# Fitting a helical minibinder to an acidic face of RelE

A protein surface rich in carboxylates is awkward to bind. Its charged groups are well solvated, and a partner that displaces their water must offer hydrogen bonds, opposite charges or close packing in return. The addiction module toxin RelE from Flavobacteriales poses this problem at a site spanning a helix, strands and loops.

The target sequence, which may be one domain of the protein: MKTLRVSTKNPQQLWEDIIDKIQANNIRTWEYDGKKDAIAHTGRQYKNQFHFEYETDDYKGAILFILHSYGTDFAESKAIHFLEEMLTSHFGDRIELIN

The starting design, a 79-residue minibinder: SEQEREEEAVIARYRRRRAELKALFAALIAEVEALGVSERDLQAFAYRLRRIISRKIIENPAEGGRELEEIRERARRRQ

Modelled complex:
Amino acid sequence: MKTLRVSTKNPQQLWEDIIDKIQANNIRTWEYDGKKDAIAHTGRQYKNQFHFEYETDDYKGAILFILHSYGTDFAESKAIHFLEEMLTSHFGDRIELIN
Amino acid sequence: SEQEREEEAVIARYRRRRAELKALFAALIAEVEALGVSERDLQAFAYRLRRIISRKIIENPAEGGRELEEIRERARRRQ
């Protein structure tokens, strides 16, 4: 199981802000799936290849992104990196990547 | 320590409650899907449902925070 753990002051607020930016078309490389409460990549090569679900640890100030991959090994190998790039680009001043 | 175990139990209970709520939301969304609504309407419903509850959680700090402070206060008084 592959995960990305991110330190942030308000984990649930960070999730909501990610979704808000996606829905406002400020983040266009990701899409939101309300049925799964999850985000996935929109790029042609990565569409339908994986998604991330989340868990929060409000008491320790962290969000855990949980990778669900069902496509190619190549897409799986890039998934965490793409998530890190999006988080750093849009939220870099509010997060610390752990590891 | 007894304090650490007590705190961990509070945290675990609230994590379990959130998992149960997520499962309830998923089940509700599945029932609405079974009614035959369009994918567009279903996504709008799911988004709105999850946002309303999430906003309440953010605006009203978790009950677990108050319980944790009570545990910590009791420990301080024993000093």
């Amino acid at each position: 199981m592959k995960t990305l753990r991110v330190s942030t002051k308000n984990p649930q607020q960070l999730w909501e802000d990610i979704i808000d930016k996606i829905q406002a078309n400020n983040i266009r490389t990701w899409e939101y799936d309300g049925k799964k409460d999850a985000i996935a990549h929109t790029g042609r090569q990565y569409k339908n290849q994986f998604h991330f679900e989340y868990e929060t640890d409000d008491y320790k100030g962290a969000i855990l992104f949980i990778l669900h991959s069902y496509g190619t090994d190549f897409a799986e190998s890039k998934a965490i990196h793409f998530l890190e790039e999006m988080l750093t680009s849009h939220f870099g001043d509010r997060i610390e990547l752990i590891n | 320590s007894e304090q650490e175990r007590e705190e961990e139990a509070v945290i675990a209970r609230y994590r379990r409650r959130r998992a149960e709520l997520k499962a309830l939301f998923a089940a509700l969304i599945a029932e609405v899907e079974a009614l035959g609504v369009s994918e567009r309407d279903l996504q709008a419903f799911a988004y709105r449902l999850r946002r309303i509850i999430s906003r309440k959680i953010i605006e009203n700090p978790a009950e677990g925070g108050r319980e944790l402070e009570e545990i910590r206060e009791r420990a301080r008084r024993r000093q």

All structures and effects described here come from computational prediction, not measurement, and real binding may differ.

Binder helix 1 reaches target Asp57, Asp58 and Tyr59. Helix 2 lies against the target helix running from Gln12 to Gln23, and both binder helices meet the target loop at Gly34 and Lys35. Each candidate is compared with the reference, the best design up to that point, and its mutations carry forward only if it becomes the new reference. Residues belong to the binder unless identified as the target's.

## Along the target helix

R55S+L68F is predicted to harm binding. Ser55 gives up the salt bridge from Arg55 to target Asp20, and Ser54 loses its hydrogen bond to target Gln12. Phe68 extends the packing from target Tyr59 to Asp58, but the added contacts apparently do not repay the losses.

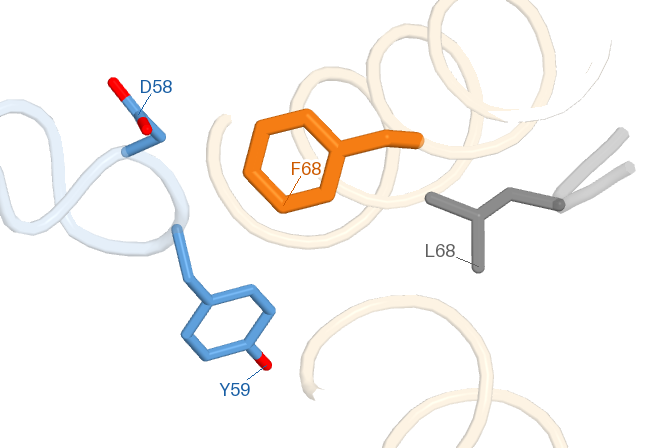
L68F beside target Asp58 and Tyr59, with the old binder laid onto the new pose, the old side chain gray, the new one orange and target residues blue. In every panel, a dashed line is a polar contact in that particular model; the text counts only contacts that most of the models share.

The I29Q+S54H candidate is modelled as a far weaker binder than the reference. Ile29 originally packs against target Lys35, while Ser54 hydrogen-bonds to target Gln12 and Glu16. The candidate cannot be placed reliably on the target, so its contacts offer no explanation.

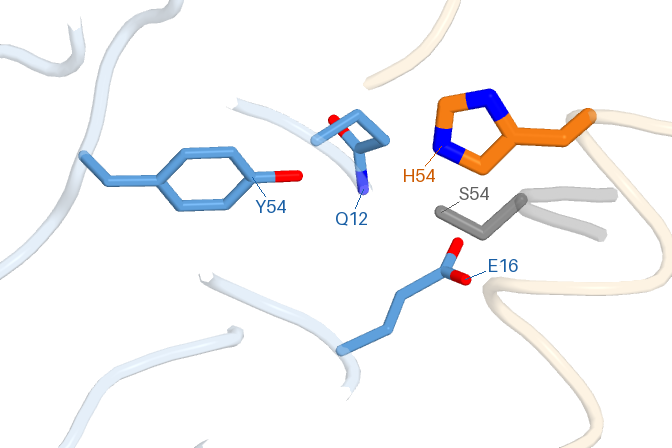
S54H with target Gln12, Glu16 and Tyr54.

For I58R+P61N, the computed verdict is an improved binder, and it becomes the reference. Arg58 keeps isoleucine's packing against target Gln12 and adds a salt bridge to target Glu16. Where Pro61 has no lasting contact, Asn61 hydrogen-bonds to target Asp58 and makes a backbone hydrogen bond with target Tyr59. Both mutations supply donors to an acidic surface, and either could account for the gain.

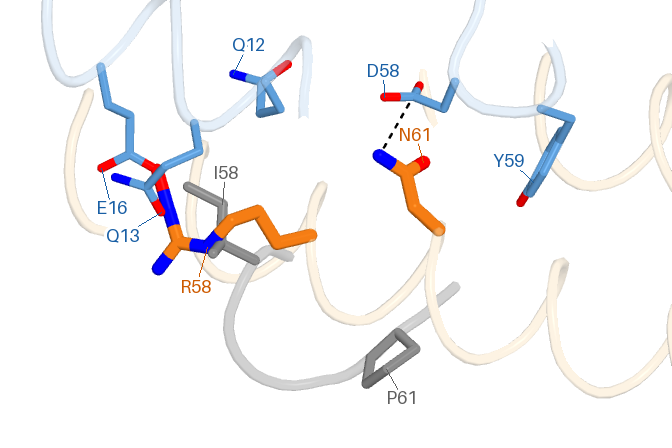
I58R+P61N with target Gln12, Gln13, Glu16, Asp58 and Tyr59.

## The glycine loop and the neighboring helix

The sequence containing F25Y+A46N is expected to bind far more loosely. Tyr25 adds a hydrogen bond to target Tyr32, and Asn46 adds one to the backbone of target Gly34. However, Glu39 and Leu42 lose hold of target Lys35, and Arg15 of target Asp57. Larger side chains here may shift the binder, buying local bonds at the expense of others.

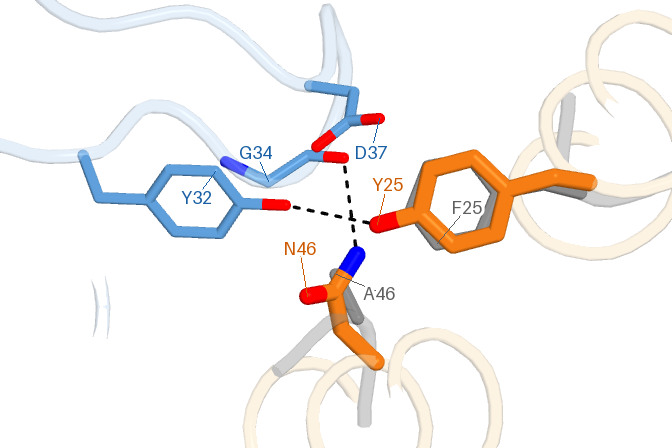
F25Y+A46N with target Tyr32, Gly34 and Asp37.

R18A+Y47F brings no predicted gain and no loss. Ala18 abandons arginine's contacts with target Glu55 and Thr56. Phe47 lacks the hydroxyl that bonds to target Asp20 but still rests against target Ile19 and Gln23, suggesting that the ring matters more than these polar links.

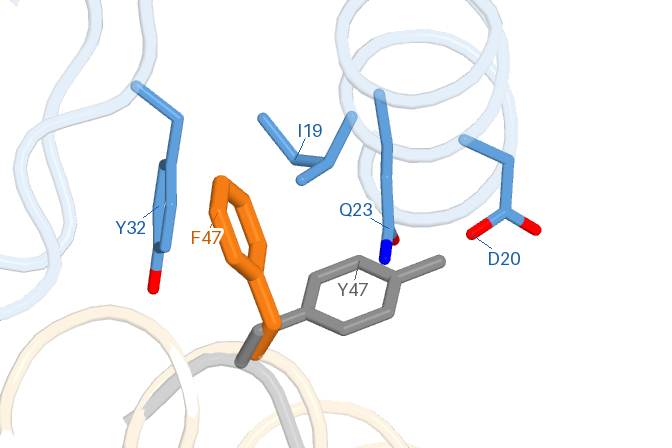
Y47F with target Ile19, Asp20, Gln23 and Tyr32.

For binding to the target, F25Y+L68F is computed to be harmful. Residue 25 trades packing against target Asp37 for a hydrogen bond to the backbone of target Gly34. Phe68 still meets target Tyr59, but Asn61 loses its backbone bond to that residue, and Arg18 its salt bridge to target Glu55. Either mutation could be responsible.

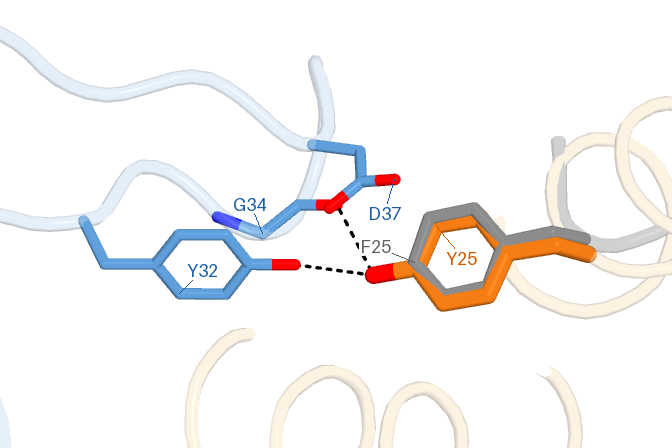
F25Y with target Tyr32, Gly34 and Asp37.

The L42N+Y47V candidate is predicted to be much weaker than the reference. Asn42 does not maintain leucine's packing against target Lys35. Val47 only grazes target Gln23 and no longer reaches target Ile19 or Asp20. Lost nonpolar contact at both sites is a plausible cause.

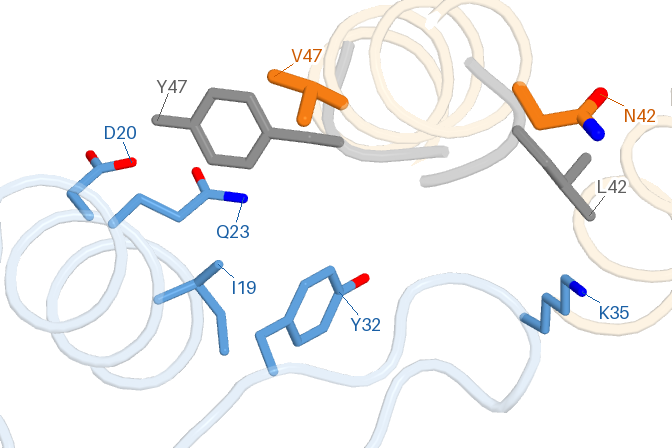
L42N+Y47V with target Ile19, Asp20, Gln23, Tyr32 and Lys35.

## The target strand and the tyrosine loop

The modelled verdict on K22L+L68Y is an impaired binder. Lys22 hydrogen-bonds to the backbone of target Tyr54 and pairs with target Glu55, neither of which a leucine side chain can do. Tyr68 stays against target Tyr59, but the Asn61 backbone bond again disappears.

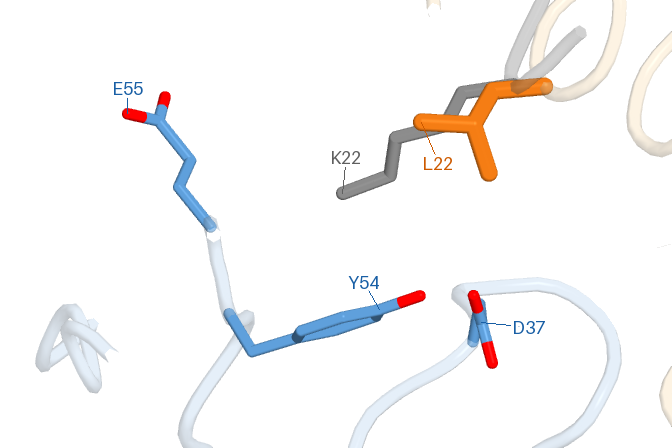
K22L with target Asp37, Tyr54 and Glu55.

With I11Y+E39I, the binder is expected to hold about as tightly as before. Residue 11 exchanges packing against target Tyr59 for a hydrogen bond to target Asp57, which loses its salt bridge with Arg15. Ile39 forfeits the salt bridge to target Lys35. Either these charge pairs contribute little or the new contacts offset them.

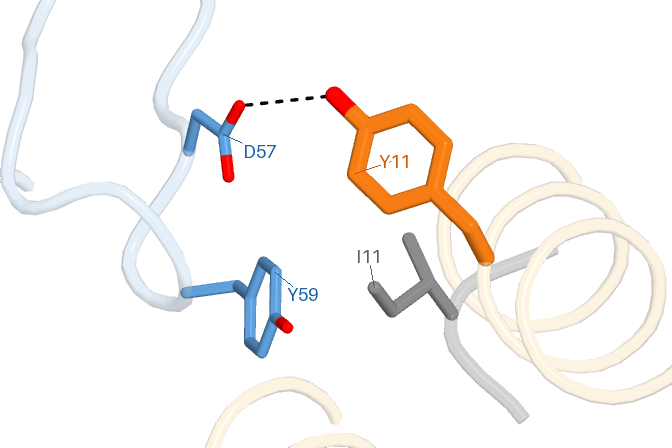
I11Y with target Asp57 and Tyr59.

G64S+L68F is dropped, with worse predicted binding. Ser64, like glycine, only brushes target Tyr59, and Phe68 packs there as leucine does. Tyr14 gains contacts with target Asp58 and Tyr59, but these seem not to make up for losing the Asn61 backbone bond and the Arg15 salt bridge.

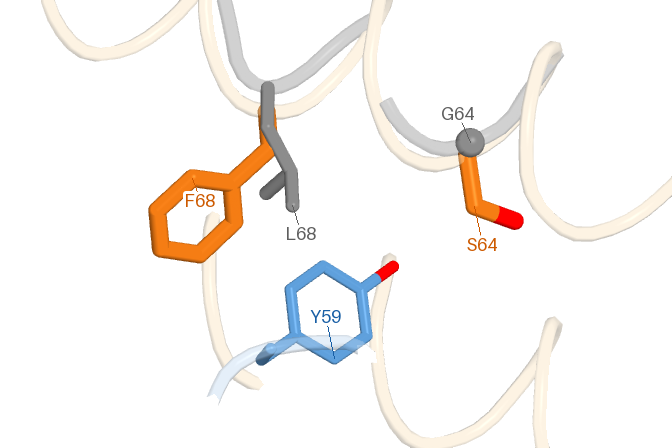
G64S+L68F beside target Tyr59.

## Across the target helix and the lysine loop

K22H+R58F is computed to be detrimental to binding. His22 still packs against target Tyr54 but lacks lysine's hydrogen bond and salt bridge. Phe58 lies against target Gln12 and Gln13 with no charge to offer target Glu16. Arg18 also loses its pairing with target Glu55, so poorer charge complementarity is a likely cause.

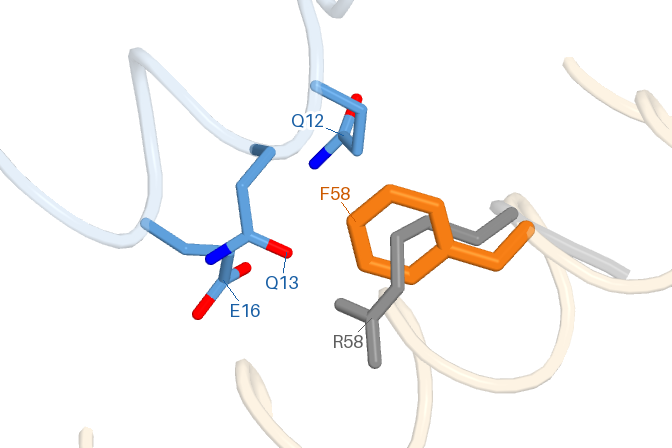
R58F with target Gln12, Gln13 and Glu16.

The L42F+Y47H candidate is modelled as far weaker than the reference. Phe42 retains packing against target Lys35, although Glu39 and Gln43 lose polar links to that loop. His47 hydrogen-bonds to target Gln23 but gives up tyrosine's packing there and on target Ile19. This fits a need for a large, mostly nonpolar ring at 47, though added bulk at 42 may share the blame.

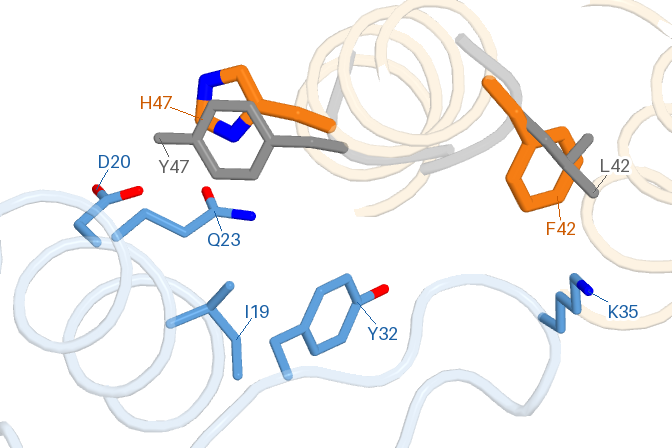
L42F+Y47H with target Ile19, Asp20, Gln23, Tyr32 and Lys35.

For I11V+E33D, the prediction is an equivalent binder. Each side chain loses a carbon yet keeps its role: Val11 packs against target Tyr59, and Asp33 of the binder pairs with target Lys35.

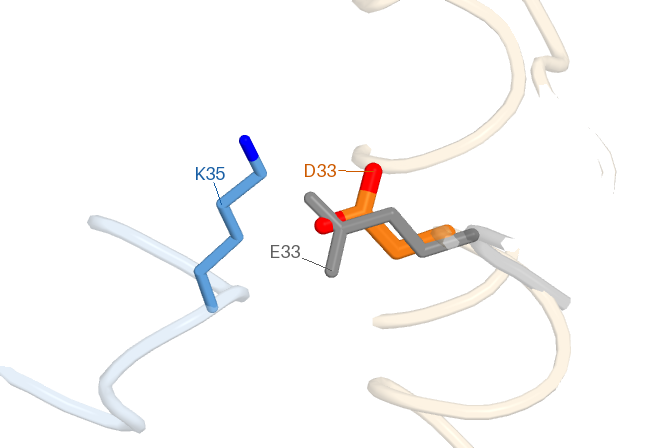
E33D beside target Lys35.

The sequence containing Q43E+R58I binds with essentially unchanged computed tightness. Glu43 loses glutamine's hydrogen bonds to target Asp33 and Gly34, while Ile58 touches target Gln12 without bridging to target Glu16. Tolerance of this reversion hints that Asn61 supplies much of the earlier gain, although no candidate tests it alone.

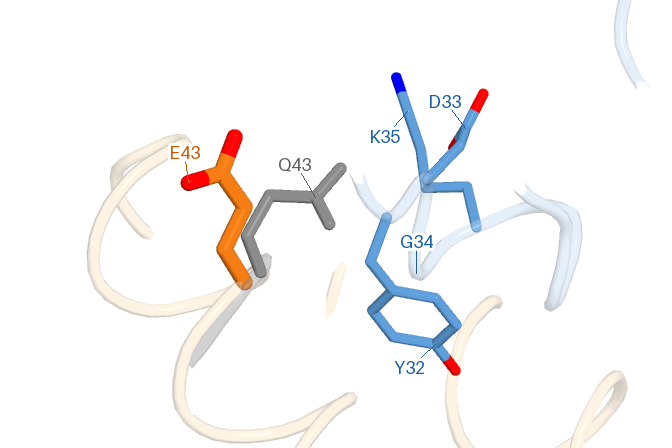
Q43E with target Tyr32, Asp33, Gly34 and Lys35.

S54A+L68F is set aside, as it is predicted to bind far worse. Ala54 still touches target Glu16 but has no hydroxyl to bond with it or with target Gln12. Phe68 remains on target Tyr59, while Arg15 and Arg18 lose polar links to the target strand. The decline exceeds that of the other L68F candidates, which suggests that the serine hydroxyl matters.

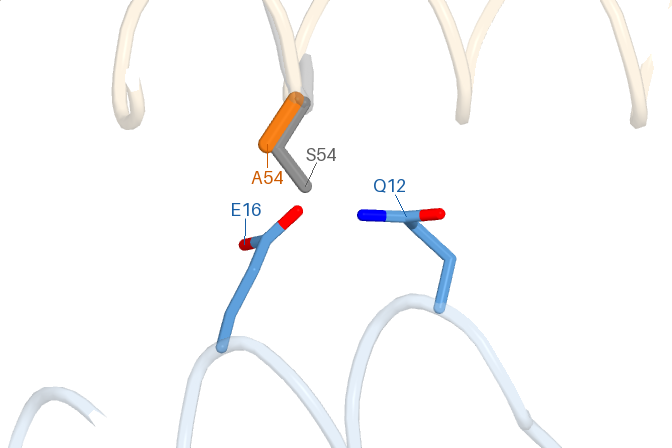
S54A with target Gln12 and Glu16.

## The strands and loop facing both binder helices

F25M+E33R is expected to hurt binding. Met25 preserves the packing against target Asp37, but Arg33 replaces a salt bridge to target Lys35 with a nearby positive charge, and Ile29 loses contact with that lysine. Repulsion is the simplest reading: even an acidic surface has places where a cation does not belong.

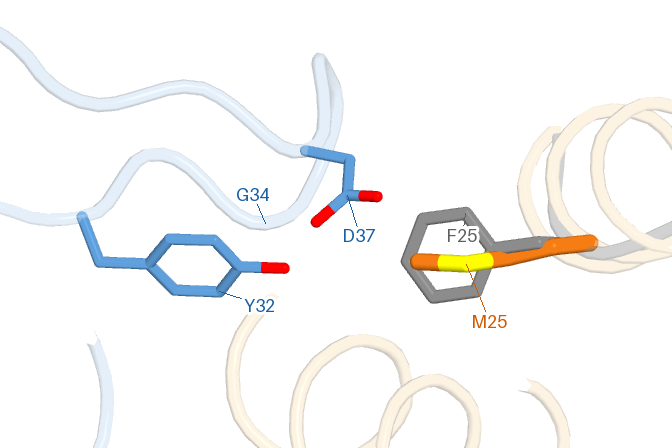
F25M with target Tyr32, Gly34 and Asp37.

The I11V+K22F candidate is a weaker predicted binder than the reference. Val11 still meets target Tyr59, and Phe22 packs against target Tyr54 without lysine's polar bonds. The Arg18 salt bridge to target Glu55 and the Asn61 backbone bond also go. Because I11V is tolerated alongside E33D, suspicion falls on K22F.

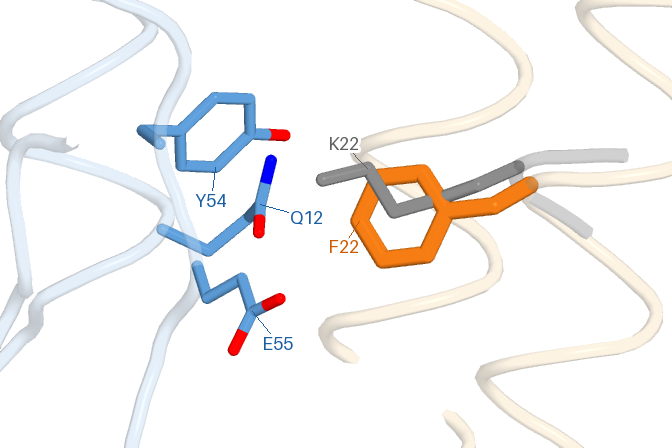
K22F with target Gln12, Tyr54 and Glu55.

The computed verdict on E39D+A46L is a severely impaired binder. The shorter Asp39 no longer pairs with target Lys35, and Leu46 puts a larger group against target Gly34. Arg15, Arg18 and Phe25 all lose contacts on the target strands. Since the candidate with E39I tolerates losing the same salt bridge, crowding at 46 is the likelier cause.

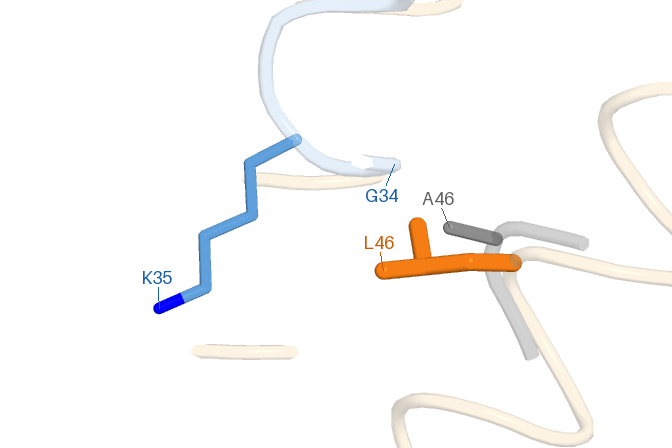
A46L with target Gly34 and Lys35.

The sequence containing R13E+I29V is predicted to bind more tightly and becomes the reference. Val29 packs against target Lys35 as isoleucine does, and residue 13 has no persistent target contact in either form. Gln43 gains packing against target Asp33, but the contacts do not clearly explain the improvement.

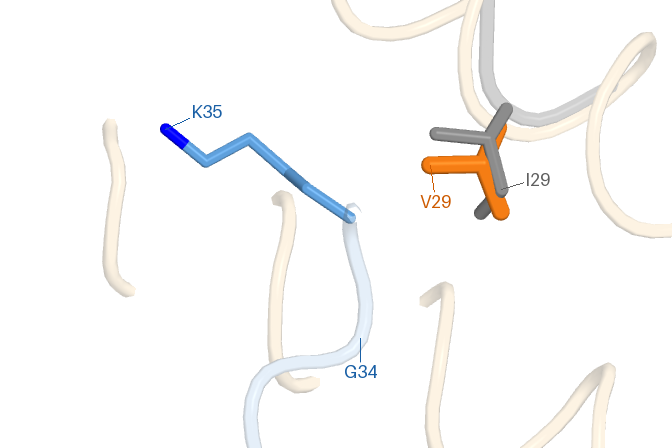
I29V with target Gly34 and Lys35.

## The whole interface

The best design carries R13E+I29V+I58R+P61N. Its interface is modelled with confidence, and its predicted binding is far better than that of the starting design.

Its sequence: SEQEREEEAVIAEYRRRRAELKALFAALVAEVEALGVSERDLQAFAYRLRRIISRKIRENNAEGGRELEEIRERARRRQ

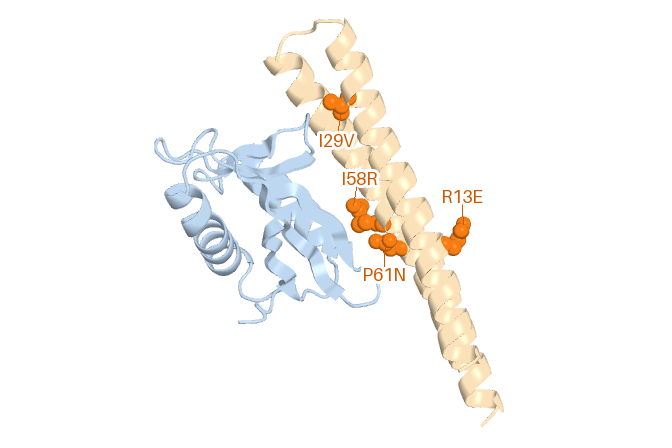
The final complex, with the target pale blue, the binder pale orange and the side chains changed by R13E+I29V+I58R+P61N as orange spheres.

Because the mutations come in pairs, preferences at single positions remain inferences. The predictions favor well-placed polar groups: lysine at 22 for the target's Tyr54 backbone and Glu55, a small hydroxyl at 54 for target Gln12 and Glu16, and asparagine at 61 for target Asp58 and Tyr59. For packing, they favor tyrosine or phenylalanine at 47 over target Ile19 and Gln23, phenylalanine at 25 beside target Asp37, and a residue as small as alanine at 46 against target Gly34. Target Lys35 is best served by aliphatic side chains at 29 and 42 and a carboxylate at 33.

Positions 11, 18, 39, 43 and 58 appear more forgiving. The predictions disfavor bulk at 46, a positive charge at 33, loss of the amine at 22 or the hydroxyl at 54, and smaller side chains than phenylalanine at 47. They also favor keeping leucine at 68, since every candidate with an aromatic ring there is predicted to bind worse.